Interviewer: The target is structural protein P5 from Comamonadaceae.

Target sequence: MAADQSSDPRFVVFEAPVWGLRALAKVLLSYSRKYGLRTPEAIVGRWAPPTENDTGAYARQVAKALAVGVGDVVDLENAGTLAVLVAAIVSHENGEQPYSSALIAQAVALALE

Starting minibinder: MIEIEIIYKDGERIPIDIESIGDLNFLQPFFAKRGVKFVRFEFEGKTYILDVENNTLSSADSSLKINFKDIKFLQ

Computed backbone of the complex, before any changes:
């Protein structure tokens, strides 16, 4: 039904979720590799610019998940770090975490190959 | 890998790489929240534009608009 589709997070994640999580990880890696964006505030500033977002609150939530300050450099080439970053973004965007840590780790490993 | 171009509402364009066009189904809601207006990519010699707000895909060579969920066969 139309109402279910408009509010249904399951519909957003219907397609091959490991590949979508990998796609997100690849976006974040390109930020680090091509643009030198390696802090929570820099990464979120590009991922979720202030035009449509409360970027400061978003960046603080991401930094908290990584156990760093918003201006602290993190190593996106580290699989654990990238997985935490991906998980934090998904949780923020969806309002919940629909994916297991194992699925996210798998997607991150694929992105780093 | 497929290079796509993320086009923000203010006109800024940022290239990124994705593995397959189907991955856009997962990323589209994130793009909307980030202020992305369009995603531009090339597939099999054609240029496509995804309208992020309307979740519709169109080609410069065609007046036909396709619901994005119907394009998974392109992958």
């Amino acid at each position: 039904m139309a109402a279910d589709q408009s509010s249904d997070p399951r519909f957003v994640v219907f397609e091959a979720p490991v590949w979508g999580l990998r796609a997100l990880a690849k976006v974040l890696l390109s930020y680090s590799r091509k643009y030198g964006l390696r802090t929570p505030e820099a990464i979120v500033g590009r991922w979720a610019p202030p035009t449509e977002n409360d970027t400061g609150a978003y960046a603080r939530q991401v930094a908290k998940a990584l156990a760093v300050g918003v201006g602290d450099v993190v190593d996106l080439e580290n699989a654990g770090t990238l997985a935490v970053l991906v998980a934090a973004i998904v949780s923020h965007e969806n309002g919940e975490q629909p994916y297991s840590s194992a699925l996210i780790a798998q997607a991150v490993a694929l992105a780093l190959e | 890998m497929i290079e796509i171009e993320i086009i923000y509402k203010d006109g800024e364009r940022i290239p990124i790489d994705i593995e397959s066009i189907g991955d856009l189904n997962f990323l589209q809601p994130f793009f909307a929240k980030r202020g992305v207006k369009f995603v531009r990519f090339e597939f099999e010699g054609k240029t496509y534009i995804l309208d992020v707000e309307n979740n519709t895909l169109s080609s410069a060579d065609s007046s036909l608009k396709i619901n994005f969920k119907d394009i998974k066969f392109l992958q």

Designer: All structures and outcomes here are computed, not measured, with each effect inferred by comparing predicted interfaces.

Interviewer: What does K9I+P15Q+L27Y do to the binder? K9 forms a salt bridge with target E52, P15 grazes target Y35, and helix residue L27 rests on target A23 and L24.

Designer: The variant is predicted to bind more weakly, with no reliable pose. Tyrosine may be too bulky for leucine's spot, but none of the changes is isolated.

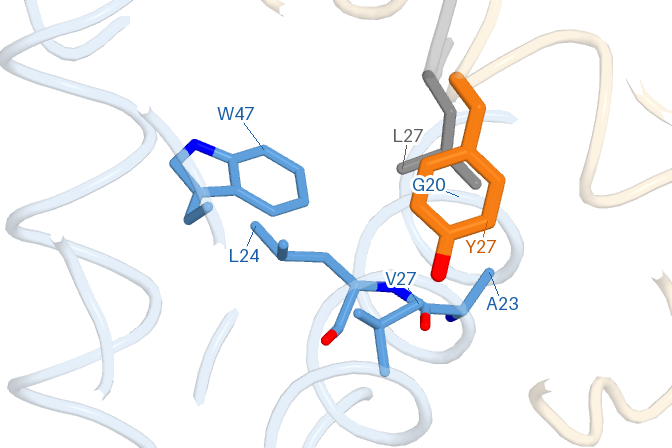
L27Y near target A23, L24 and V27, with the old side chain gray, the new one orange and target residues blue. Each close-up shows one of several predicted models, with close polar atoms joined by dashes; some don't hold up in repeat predictions, and the text doesn't count them.

Interviewer: And Y8P+R34Y? Binder Y8 hydrogen-bonds to target R46's backbone, while R34 bonds to target Y31 and W47's backbone.

Designer: This is also predicted to bind more weakly, and its placement is uncertain. Proline could disrupt the first strand, so the tyrosine cannot be judged separately.

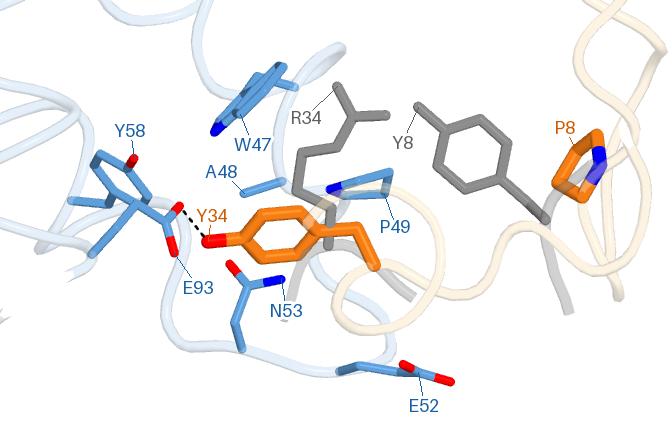
Y8P+R34Y near target W47, A48, P49 and E93.

Interviewer: What about E19Y+F30L? Loop residue E19 pairs with target R22, and helix residue F30 lies against target W47 and E93.

Designer: It is predicted to bind far more tightly and becomes the parent. In a shifted pose, Y19 meets target W19, L30 keeps phenylalanine's partners, and binder D10 pairs with target R46. Aromatic packing or leucine's smaller size may help.

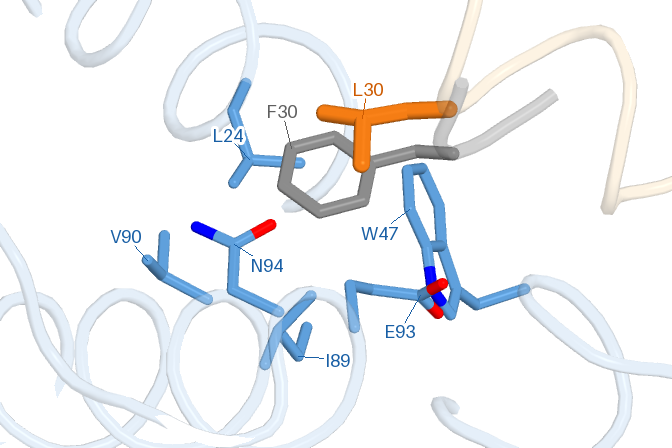
F30L near target L24, W47 and E93.

Interviewer: How does D17Y+D23E+F31V fare? Strand residue D17 forms salt bridges with target R22 and K26. In the helix, D23 touches target W19 and F31 brushes target V27.

Designer: It is predicted to bind far more weakly, without a dependable pose. Removing an acid from two positive partners is a plausible cause, though the other changes may contribute.

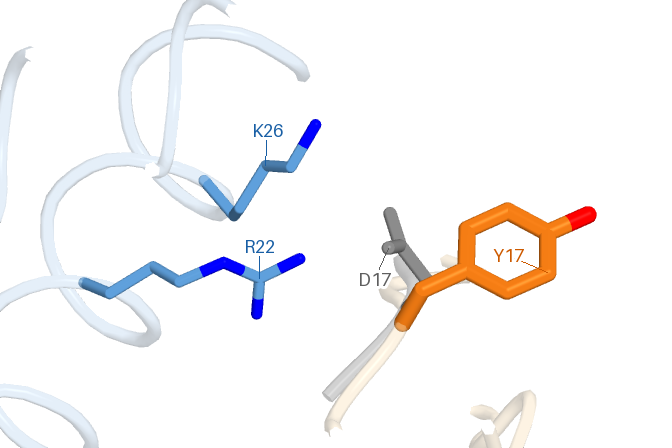
D17Y beside target R22 and K26.

Interviewer: And E12K? On the binder's second strand, E12 hydrogen-bonds to target Y35 and forms a salt bridge with target R46.

Designer: That variant is predicted to bind far more weakly and has no convincing placement. In this setting, lysine may be repelled by the arginine.

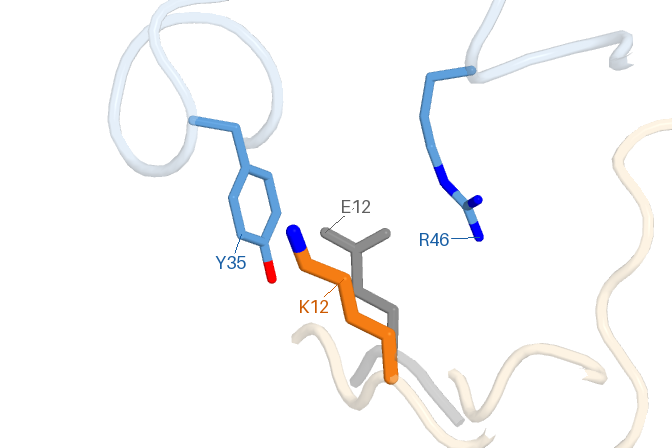
E12K laid onto the parent's pose, near target Y35 and R46.

Interviewer: What about F73V, at a binder loop position with no steady target contact?

Designer: Predicted to bind more tightly, it becomes the parent. The pose shifts, bringing V73 against target V13 and E15, binder I21 against target V13, and binder Y48 against target F11. The smaller side chain may let this stretch of target settle closer.

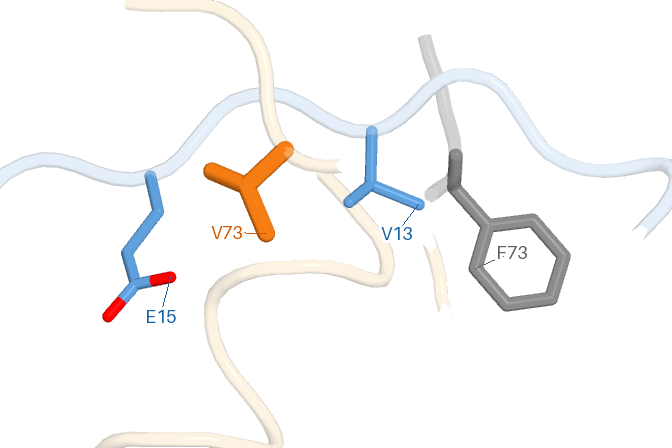
F73V near target V13 and E15, with the earlier binder laid onto the variant's pose.

Interviewer: And L74N next door? L74 sits against target V12 and F14, sharing a backbone hydrogen bond with target V13.

Designer: The variant is predicted to bind more weakly. The pose moves, N74 has no lasting contact, and binder I21 and Y48 lose the packing just described. Polar asparagine probably suits that hydrophobic patch poorly.

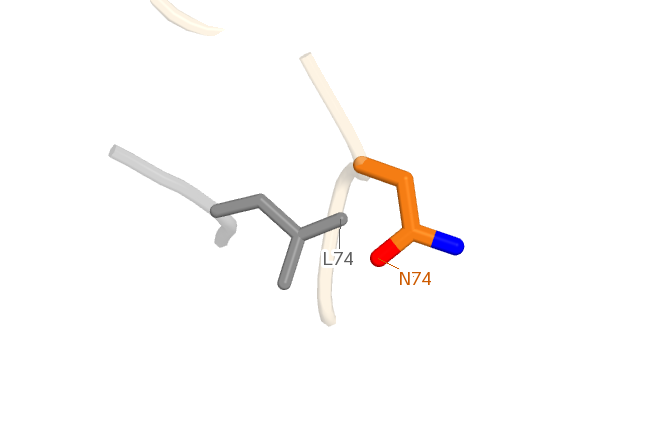
L74N with the parent laid onto the variant's pose and no target residue close enough to draw.

Interviewer: What does E12K do in this parent, where E12 touches and hydrogen-bonds to target Y35?

Designer: Again it is predicted to bind far more weakly, with no trustworthy pose. This parent's E12 has no steady salt bridge to target R46, so breaking that pair cannot be the whole explanation.

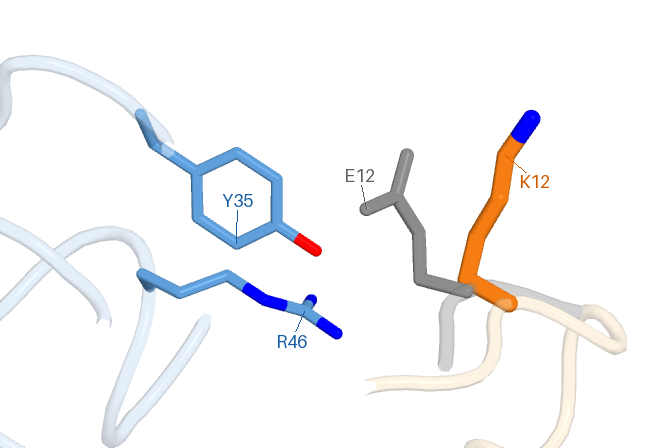
E12K overlaid on the parent's pose beside target Y35 and R46.

Interviewer: And G22R? This helix glycine only skims target V13, F14 and E15.

Designer: With arginine, the binder is predicted to bind more weakly. Its R22 just reaches target E15, and the shifted pose loses contacts with target F11, V13 and F14. The long side chain may crowd that stretch away.

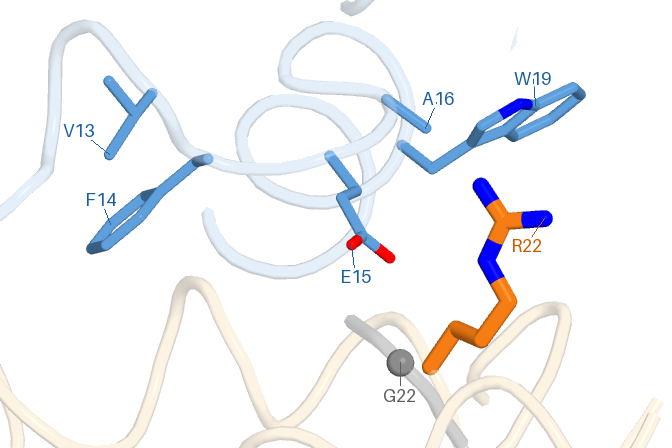
G22R near target V13, F14, E15 and W19.

Interviewer: How about E12K+R13E+S59E? E12 contacts target Y35, R13's backbone bonds to target K34, and S59 has no regular target partner.

Designer: Predicted binding is about unchanged, so the parent stays. K12 leans on target Y35, and E13's backbone bonds to target K34 and Y35. An added acid may offset lysine's charge.

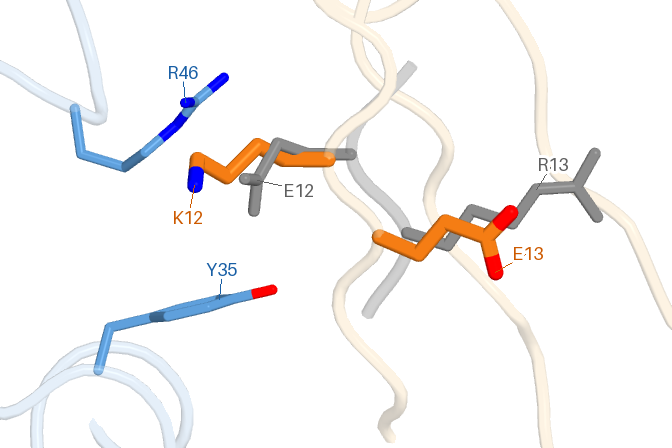
E12K+R13E near target Y35 and R46.

Interviewer: And E12K+L64Y+L74N? E12 touches target Y35, loop residue L64 has no consistent target contact, and L74 meets target V12 and F14.

Designer: This combination is predicted to bind far more weakly, and no clear pose emerges. E12K and L74N are each unfavorable alone, leaving L64Y's role unknown.

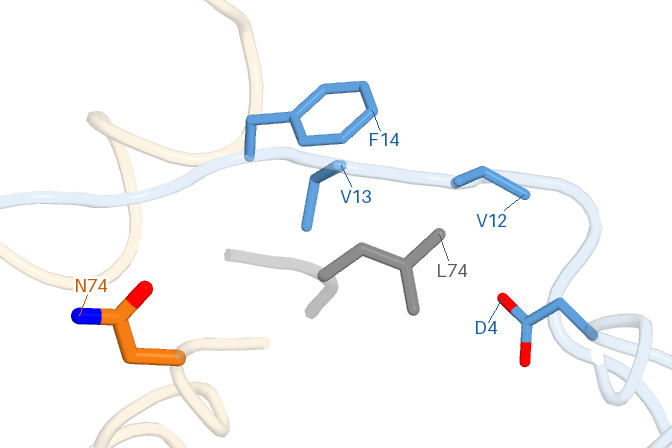
L74N laid onto the parent's pose, near target V12, V13 and F14.

Interviewer: What of E12K+S58T? E12 bonds to target Y35, while strand residue S58 makes no stable contact.

Designer: It is predicted to bind far more weakly. The pose is different, with neither new residue steadily touching the target. Threonine apparently cannot compensate for the lysine.

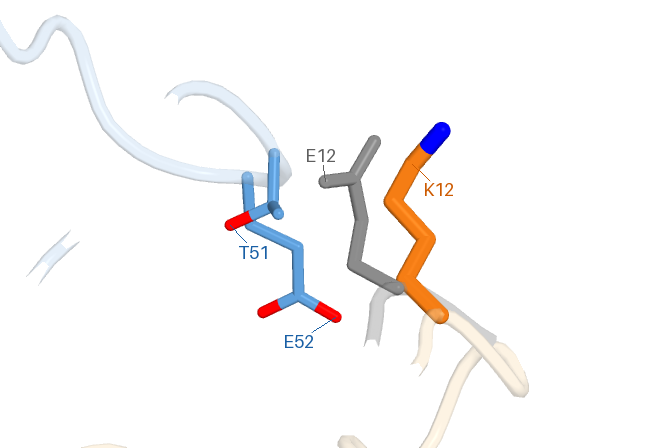
E12K near target T51 and E52, with the parent laid onto the variant's pose.

Interviewer: And E12G+L30F+V73F? On the target side, E12 meets Y35, L30 meets W47 and E93, and V73 meets V13 and E15.

Designer: Together they give a variant predicted to bind more weakly. G12 hardly reaches the target, F30 keeps the same partners, and F73 disengages. Undoing F73V probably contributes, as may losing the side chain at 12.

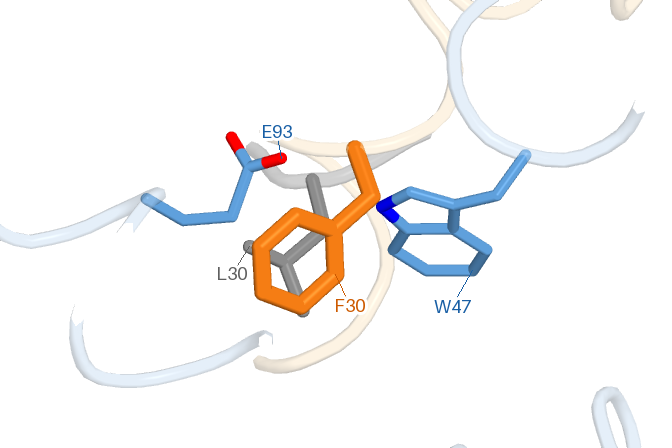
L30F beside target W47 and E93.

Interviewer: What happens with E12K+K33F? E12 contacts target Y35, and helix residue K33 holds target E93 through a salt bridge and a hydrogen bond.

Designer: The variant is predicted to bind far more weakly and cannot be placed reliably. Phenylalanine cannot make those bonds, but E12K alone could explain the drop.

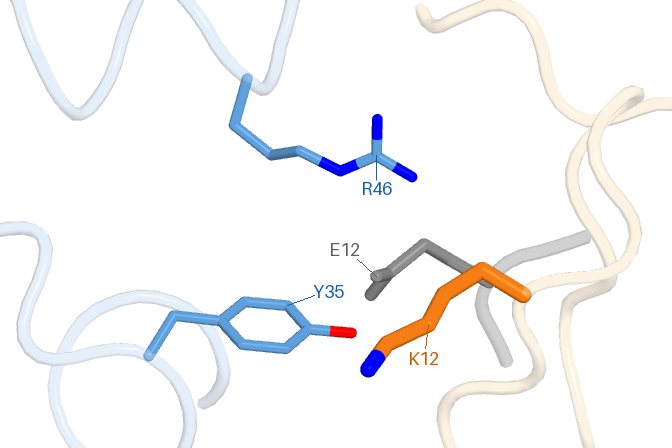
E12K superimposed on the parent's pose, near target Y35 and R46.

Interviewer: And E12K+I21M+R34Y? E12 contacts target Y35. In the helix, I21 touches target F11 and V13, while R34 lies on target W47 and A48 and pairs with target E93.

Designer: This is predicted to bind more tightly and becomes the parent. Y34 spreads across target W47, A48, P49 and E93, hydrogen-bonding to the last. K12 rests on target Y35, M21 has no steady contact, and binder I14 gains target V27 and S30. Tyrosine's ring and hydroxyl may suit that mixed surface, but R34Y also appears in the unfavorable Y8P variant, and no single change earns the credit.

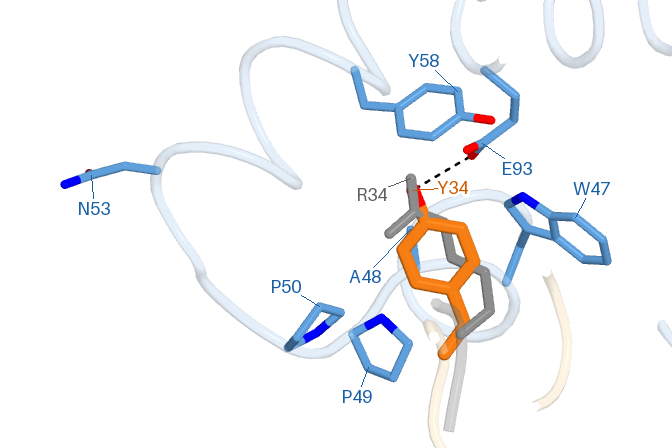
R34Y near target W47, A48, P49 and E93.

Interviewer: What about D23M, where the helix aspartate touches target W19?

Designer: It is predicted to bind far more weakly. M23 still touches that tryptophan, and target R22 merely trades binder M1 for Y19. The contacts don't explain so large a loss.

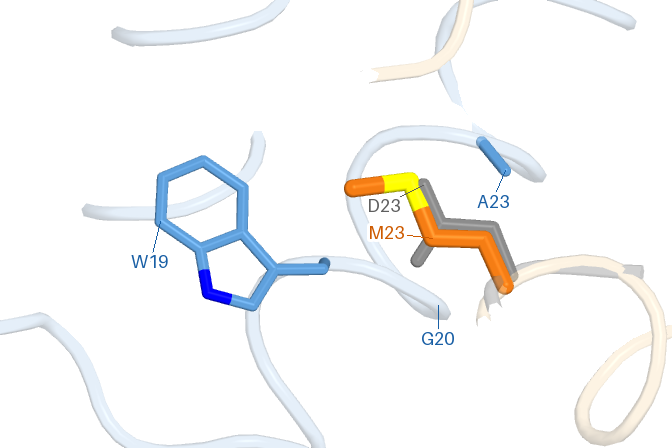
D23M near target W19, G20 and A23.

Interviewer: Which design comes out best?

Designer: The one carrying E12K+E19Y+I21M+F30L+R34Y+F73V, which has a confidently modelled interface and is predicted to bind far more tightly than the start.

Its sequence: MIEIEIIYKDGKRIPIDIYSMGDLNFLQPLFAKYGVKFVRFEFEGKTYILDVENNTLSSADSSLKINFKDIKVLQ

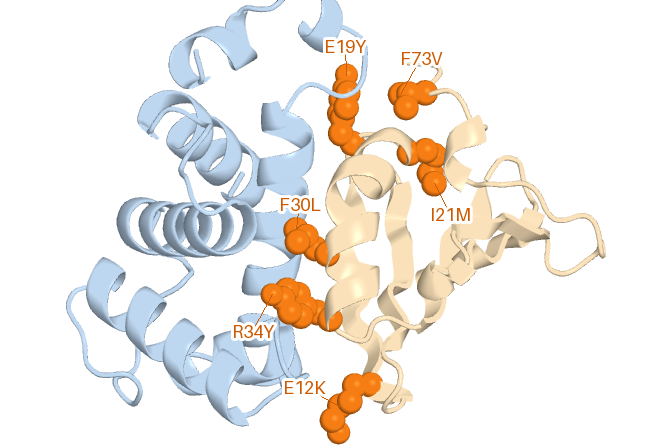
The final complex, with the target pale blue, the binder pale orange and changed side chains as orange spheres.

Interviewer: So what does this target want from a binder?

Designer: The predictions favor a hydrophobic helix face, with binder F26, L27, L30 and F31 covering target L21, A23, L24, V27 and W47. Tyrosines flank it, Y19 on target W19 and Y34 near target W47 and E93, though both arrive alongside other changes. The second strand adds hydrophobic I14 and I16, plus backbone bonds to target S30, K34 and Y35. Charges match around the edge: D10 with target R46, D17 with target R22 and K26, and K33 with target E93.

They also favor valine at binder position 73 and leucine at 74, although neither is a steady contact in the final model. They disfavor arginine at 22, methionine at 23 and asparagine at 74. Lysine at 12 is tolerated only in certain combinations, and alone it is predicted to weaken binding sharply.